# Shaping a minibinder against a Hyphomonas host attachment protein

The binder covers a mostly helical surface of the target, a host attachment family protein from Hyphomonas sp., where hydrophobic side chains lie among acidic and basic ones. The 94-residue minibinder meets it with its first and second helices. All structures and binding effects here come from computation rather than measurement.

Target sequence: MKLKTGTWVLVADGGRGIIFENEGTAAAPKLKIVRDYDEPHARNSDLGEDKPPRAFSPADGRRASLEGTDLHQVAEDRFINRIAHDLSEAAARNAFRELVVAASPNALGTFRKAARAELSDRVVIWLDKDLTKHPVAGITAAVIKALEDSTSG

Starting binder: DKEIEKVIKEIEKFLPKALDLLADIIKDNKEYFPGDKEKIREEVENDFNLLAKAAEKFFKRLGEENPSISEEEIKSLYDTFMKGLTDEMERLLN

Modelled complex:
Amino acid sequence: MKLKTGTWVLVADGGRGIIFENEGTAAAPKLKIVRDYDEPHARNSDLGEDKPPRAFSPADGRRASLEGTDLHQVAEDRFINRIAHDLSEAAARNAFRELVVAASPNALGTFRKAARAELSDRVVIWLDKDLTKHPVAGITAAVIKALEDSTSG
Amino acid sequence: DKEIEKVIKEIEKFLPKALDLLADIIKDNKEYFPGDKEKIREEVENDFNLLAKAAEKFFKRLGEENPSISEEEIKSLYDTFMKGLTDEMERLLN
């Protein structure tokens, strides 16, 4: 499989999320940020005209006090559920046809549970890797490798 | 004696964090669905269920770590804790 033009790529862990779109070709991919969940709102969100409040991230200082408690997972699950909701709405608007999901193990599991069939049917690969700390070139390379290793779409 | 005092101190550390998270749950959902009281309640209750599961795990661990405290006592503390959170959720939603 190849990273087609217009394909969206989600990279996430329990505290960070970034959505990209391939604005290049499959032969020359170019990932551009659609949404960065670490950014405060008001910076031209590509997910819609009404900019929802920033998803409350566990890494956002406001919830740092939850670290090391049973409540930390609640904050992470809420964060991933919000991303799944946003992607479900974008899918309903046909903003993308195909989605690559790369996430840490817990975030991947939470996302898969939250994604309804119409969203999950668009996922071409579920990559169990936390790519949130990688530069865009590294994310691109990892996604291309995972797609090349896949035998179906 | 000493174990019950330890358990109460652990609950006293946990409760403010649970209340802070509940406040965030309500604030976030009111901001995301402004003016839509029924959608706000639905989403707050979904998030509250996650919080309730975390509290259940916390109290189960308290019982396991403090075996001189009966299962009935742990259950009573849990029920009181959850009643407080539920009452606060309803207060903030209304």
């Amino acid at each position: 499989m190849k990273l087609k033009t217009g394909t969206w790529v989600l990279v996430a862990d329990g505290g960070r999320g970034i959505i990209f779109e391939n604005e290049g070709t499959a032969a020359a991919p170019k990932l551009k940020i659609v949404r960065d969940y670490d950014e405060p709102h008001a910076r031209n969100s590509d997910l819609g005209e009404d900019k929802p409040p920033r998803a409350f991230s566990p890494a956002d200082g406001r919830r740092a006090s939850l670290e090391g408690t049973d409540l930390h997972q609640v904050a992470e699950d809420r964060f991933i559920n919000r991303i799944a909701h946003d992607l479900s709405e974008a899918a309903a608007r046909n903003a993308f046809r195909e989605l690559v999901v790369a996430a840490s193990p817990n975030a991947l599991g939470t996302f898969r549970k939250a994604a309804r069939a119409e969203l999950s049917d668009r996922v071409v690969i579920w990559l169990d890797k936390d790519l949130t700390k990688h530069p865009v070139a590294g994310i691109t390379a990892a996604v291309i490798k995972a797609l090349e290793d896949s035998t179906s779409g | 004696d000493k174990e019950i005092e330890k358990v109460i101190k652990e609950i006293e550390k946990f409760l403010p964090k649970a209340l802070d998270l509940l406040a965030d749950i309500i604030k976030d959902n009111k901001e995301y669905f402004p003016g839509d009281k029924e959608k706000i309640r639905e989403e707050v209750e979904n998030d509250f269920n996650l919080l309730a599961k975390a509290a259940e795990k916390f109290f189960k661990r308290l019982g396991e770590e403090n075996p001189s405290i009966s299962e009935e006592e742990i259950k009573s503390l849990y029920d009181t804790f959850m009643k407080g959170l539920t009452d606060e959720m309803e207060r903030l939603l209304n």

Each step makes substitutions in the working design, the best binder so far, and is compared with it.

## The middle of the interface and its margins

Step 1 combines I25F in helix 1 with L51F in helix 2, and computed binding goes down. Binder Ile25 rests against target Arg78, while binder Leu51 grazes target Leu71 and Val74. The variant cannot be placed reliably. The added rings may crowd the interface, but neither can be blamed individually.

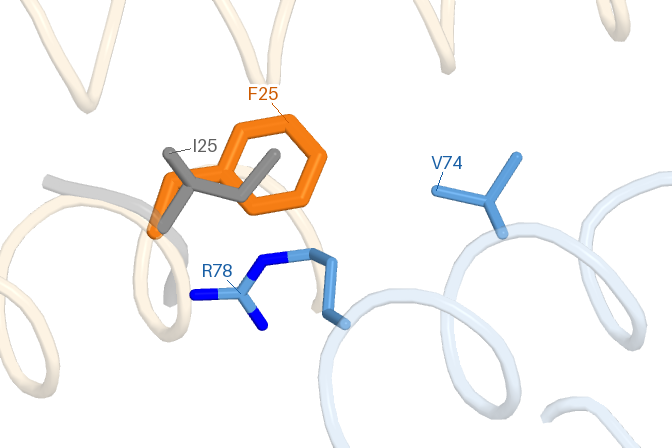
I25F near target Val74 and Arg78, with the old side chain gray, the new one orange and target residues blue. Each close-up shows one of several predicted models, with close polar atoms joined by dashes; the text follows the consensus of the predictions, so the two can differ.

In step 2, K17T and E31A, both in helix 1, leave predicted binding unchanged. Binder Lys17 hydrogen-bonds to the backbone of target Ser65 and lies against Thr69; threonine contacts target Leu71 instead. Binder Glu31 has no lasting partner, and alanine only brushes target Pro52. The lysine's hydrogen bond seems dispensable.

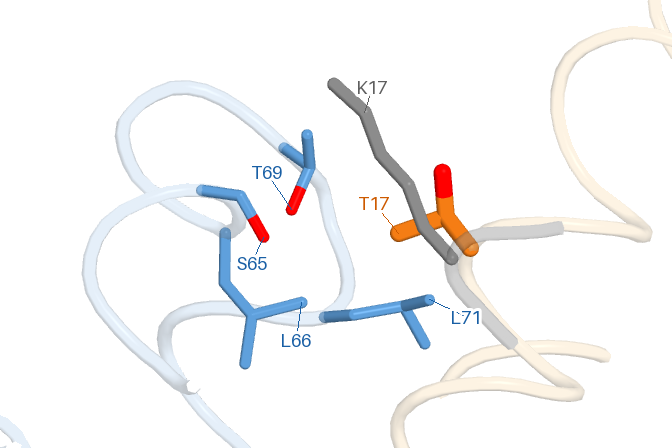
K17T with target Ser65, Leu66, Thr69 and Leu71.

Step 3, A55T in helix 2, makes no real difference to the score. Neither side chain keeps contact with the target.

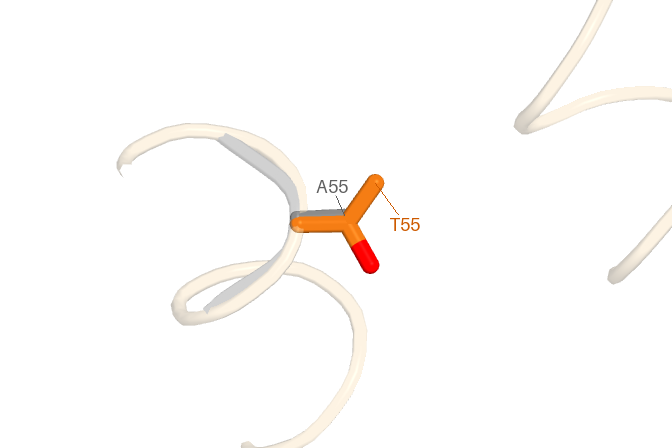
A55T, with the old binder overlaid on the new pose and no target residue close enough to draw.

With D28Q in step 4, the design is expected to be a weaker binder. Asp28, in binder helix 1, lies against target Phe56 and forms salt bridges with Arg63 and Arg78. Glutamine is polar but neutral, and the variant's placement becomes uncertain. This arginine-rich patch probably needs the negative charge. The starting binder remains the working design.

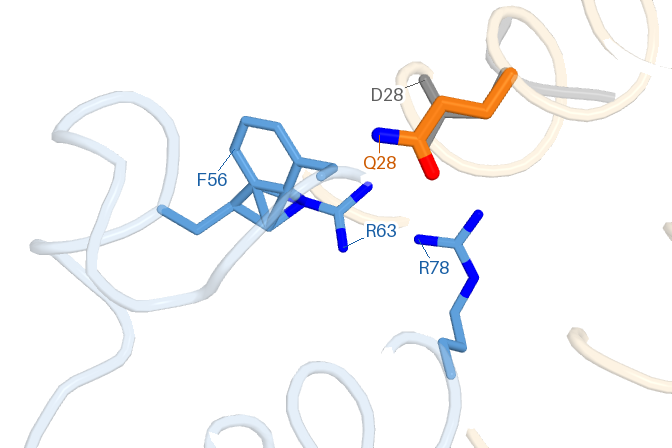
D28Q overlaid on the earlier design's pose, with target Phe56, Arg63 and Arg78.

## From target Arg78 to Asp86

Step 5 introduces E43F in helix 2, and predicted binding is improved. Binder Glu43 has no consistent partner, whereas phenylalanine packs against target His85. The binder shifts, bringing its Phe33 against that histidine too. An aromatic ring suits histidine's flat side chain, which plausibly explains the gain. E43F joins the working design.

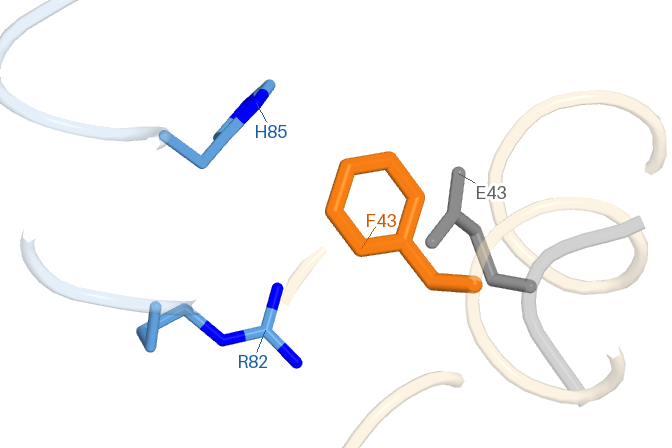
E43F with target Arg82 and His85.

Step 6 tries Y32K in helix 1, and computed binding holds level. Binder Tyr32 leans on target Arg82 and hydrogen-bonds to Asp86. Lysine keeps the first contact and makes the second a salt bridge, while a shift lets binder Lys17 bond to the backbone of target Ser65. The charge pair may merely offset the lost ring, and tyrosine stays.

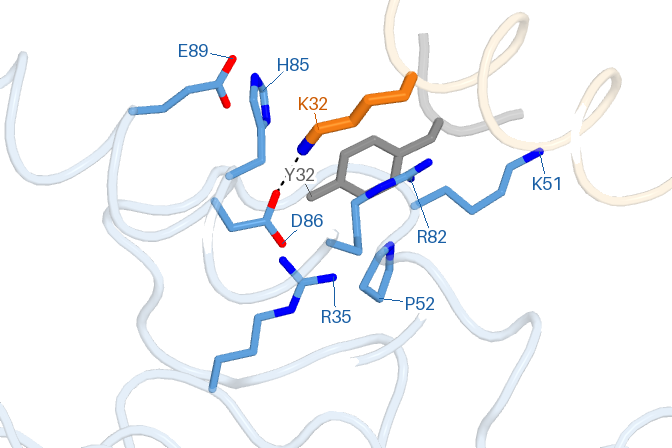
Y32K with nearby target residues, including Arg82, His85 and Asp86.

Step 7 pairs N29E in helix 1 with D47V in helix 2, which is predicted to destabilize the complex. Binder Asn29 has no regular partner, and glutamate gains salt bridges to target Arg78 and Arg82. Valine still touches target Arg78 but forfeits binder Asp47's salt bridge to it. The pose also moves. The new bridges apparently fail to compensate, although the substitutions' effects cannot be separated.

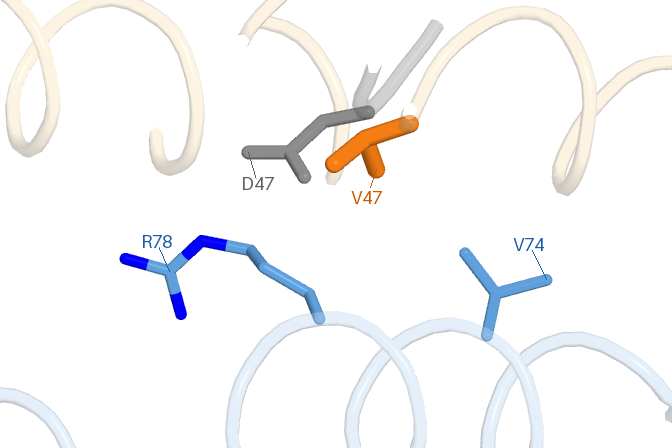
D47V with target Val74 and Arg78.

## Beside target Asp70 and Leu71

K57P, in step 8, is inferior by the score. Binder Lys57 only skims target Asp70, and proline loses even that. As the binder resettles, its Ala54 leaves Asp70 too, though contacts form elsewhere. Proline lacks the backbone hydrogen that a helix needs, so distortion of helix 2 is a likely cause.

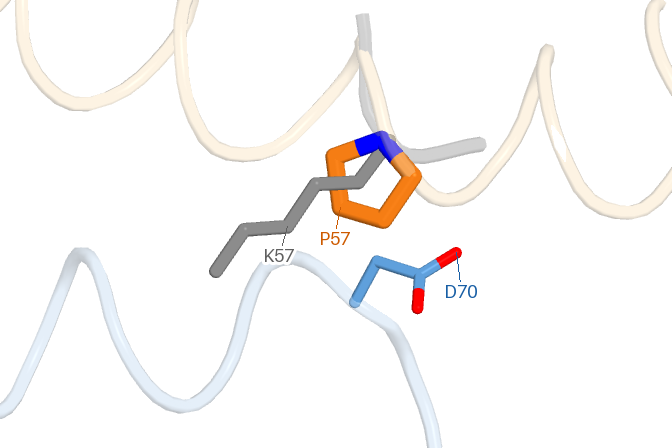
K57P with target Asp70.

Step 9, K17A, leaves predicted binding about where it was. Binder Lys17 now only brushes target Ser65, Leu66, Thr69 and Leu71, and alanine still skims both leucines. A shift brings binder Leu50 against target Arg78. The long lysine seems to contribute little, but removing it gains nothing, so it stays.

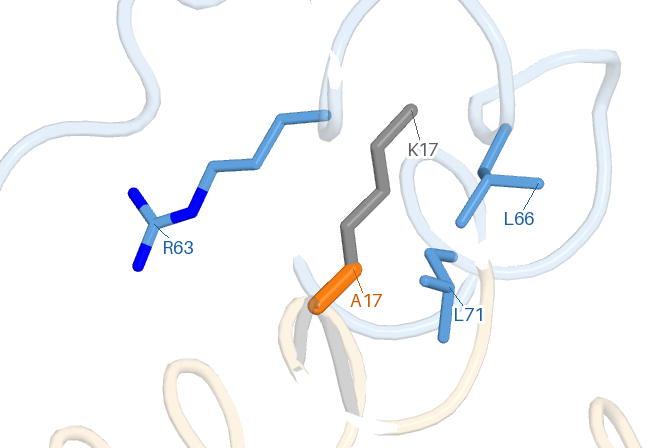
K17A near target Arg63, Leu66 and Leu71, with the old binder overlaid on the new pose.

## Helix 1 along target Arg78 and Arg82

Step 10 combines I25F with Y32R, and computed binding goes up. Binder Phe25 reaches target Val74 as well as Arg78. Binder Arg32 replaces tyrosine's hydrogen bond to target Asp86 with a salt bridge and hydrogen-bonds to His85, despite resting against the like-charged Arg82.

In the shifted pose, binder Asp28 gains a salt bridge to target Arg82 and binder Asn29 a hydrogen bond to Arg78, while binder Phe33 and Leu50 let go of target His85 and Val74, respectively. Both substitutions are kept, and neither earns sole credit. Phe25 can evidently fit, so step 1 may reflect L51F or that particular combination.

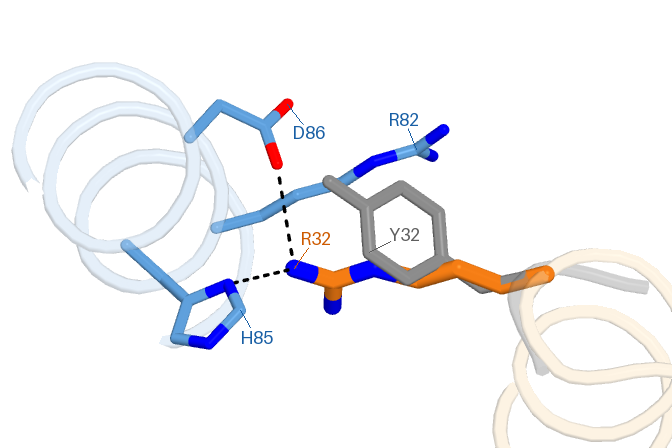
Y32R near target Arg82, His85 and Asp86, with the old binder overlaid on the new pose.

In step 11, D28H with E65D is expected to be a much weaker binder. Histidine only grazes target Arg78 and Arg82, where binder Asp28 makes salt bridges. The pose shifts, separating binder Asn29 from target Arg78 and binder Leu51 from Val74. Position 65, in binder helix 2, has no sustained contact with either side chain. As in step 4, losing the charge at 28 is the likely cause.

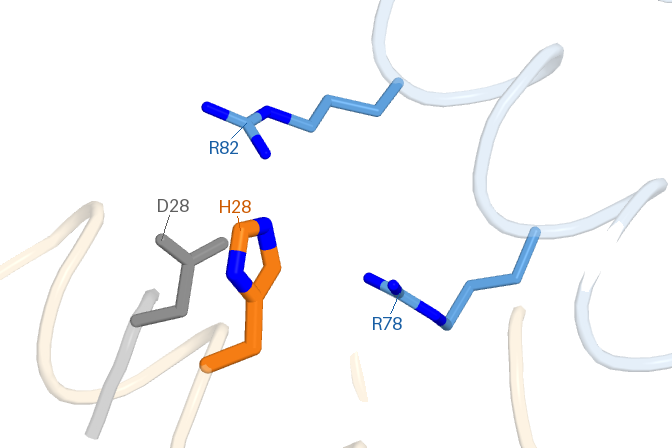
D28H with target Arg78 and Arg82.

## The target's leucines and their surroundings

Step 12 makes A18V in helix 1 together with E65D, and is predicted to stabilize the complex. Binder Ala18 scarcely reaches target Leu71, whereas the larger valine sits against it. With the accompanying shift, binder Leu21 meets target Leu47, and the backbone of binder Phe25 hydrogen-bonds to target Arg78. Binder Asp65 still has no partner, so fuller hydrophobic packing is the likelier explanation, though valine is not tested alone. Both substitutions are carried forward.

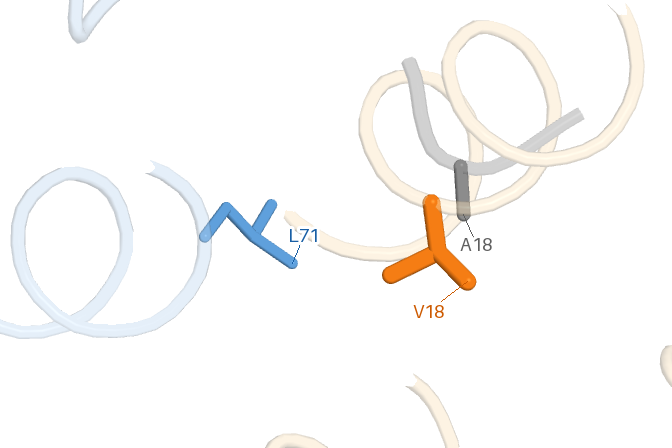
A18V with target Leu71.

With K17F and F25Y in step 13, predicted binding is sharply reduced. Binder Phe17 contacts target Leu71, as lysine now does. Binder Tyr25 keeps the packing on target Val74 and Arg78 but loses the backbone hydrogen bond. The pose shifts, taking binder Val18 off target Leu71 and binder Asp24 off His41. Either the bulky ring or the added hydroxyl could be displacing helix 1.

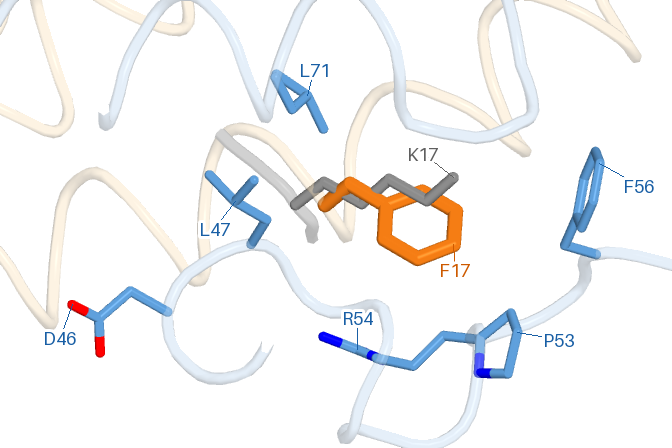
K17F with nearby target residues, including Leu47, Phe56 and Leu71.

Step 14, N66Y in a binder loop, leaves computed binding essentially the same. Neither asparagine nor tyrosine settles against the target, and the substitution is dropped.

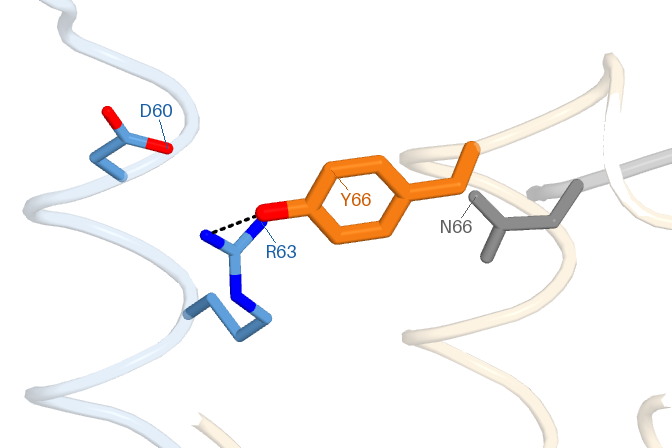
N66Y with target Asp60 and Arg63.

Step 15, L21N in helix 1 with R61M in helix 2, gives a variant that is inferior by the score. Binder Leu21 nestles against target Leu47 and Leu71, while asparagine only skims Ser45, Asp46 and Leu71. Methionine preserves binder Arg61's packing on target Leu66. Binder Asp24 loses target His41, and binder Phe25 loses its backbone bond to Arg78. A polar group between leucines is the more plausible cause, though it is not isolated.

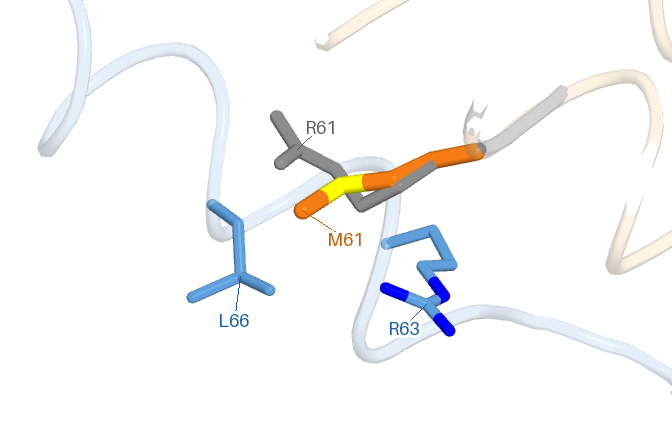
R61M near target Arg63 and Leu66, with the old binder overlaid on the new pose.

In step 16, E10K in helix 1 leaves predicted binding unchanged. Binder Glu10 sits near the like-charged target Glu67. Lysine removes that pairing but finds no partner, suggesting that the repulsion costs little. Glutamate stays.

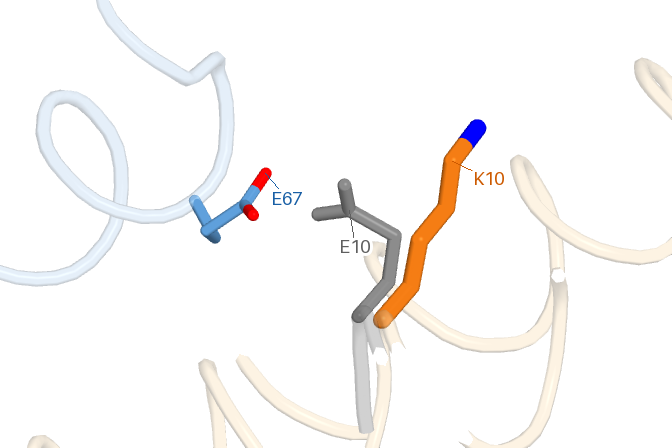
E10K with target Glu67.

## What this surface wants

The best design is that of step 12, carrying A18V, I25F, Y32R, E43F and E65D. It has a confidently modelled interface and is expected to be a much stronger binder than the starting design.

Final binder: DKEIEKVIKEIEKFLPKVLDLLADFIKDNKERFPGDKEKIREFVENDFNLLAKAAEKFFKRLGEDNPSISEEEIKSLYDTFMKGLTDEMERLLN

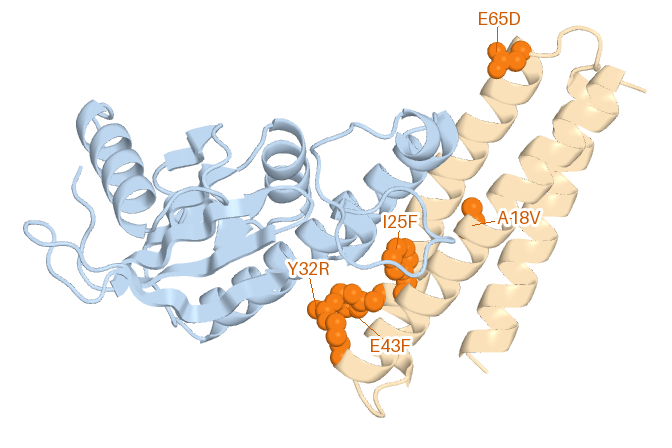
The final complex, with the target pale blue, the binder pale orange and side chains that differ from the start as orange spheres.

The predictions favor hydrophobic binder side chains over target Leu47, Leu71 and Val74: Phe14, Val18, Leu21, Phe25, Leu50 and Leu51. They favor acids facing the target's arginines, most clearly binder Asp28 against Arg78 and Arg82, with binder Asp47 also pairing with Arg78. Farther along, binder Phe43 suits target His85, and binder Arg32, introduced alongside Phe25, pairs with target Asp86.

The substitutions tried at binder positions 10, 31, 55 and 66 make little computed difference, as do small residues at 17. The predictions argue against neutralizing Asp28 or putting proline at 57. More tentatively, because these come in pairs, they disfavor a polar residue at 21, losing the acid at 47, phenylalanine at 17 or 51, and tyrosine at 25.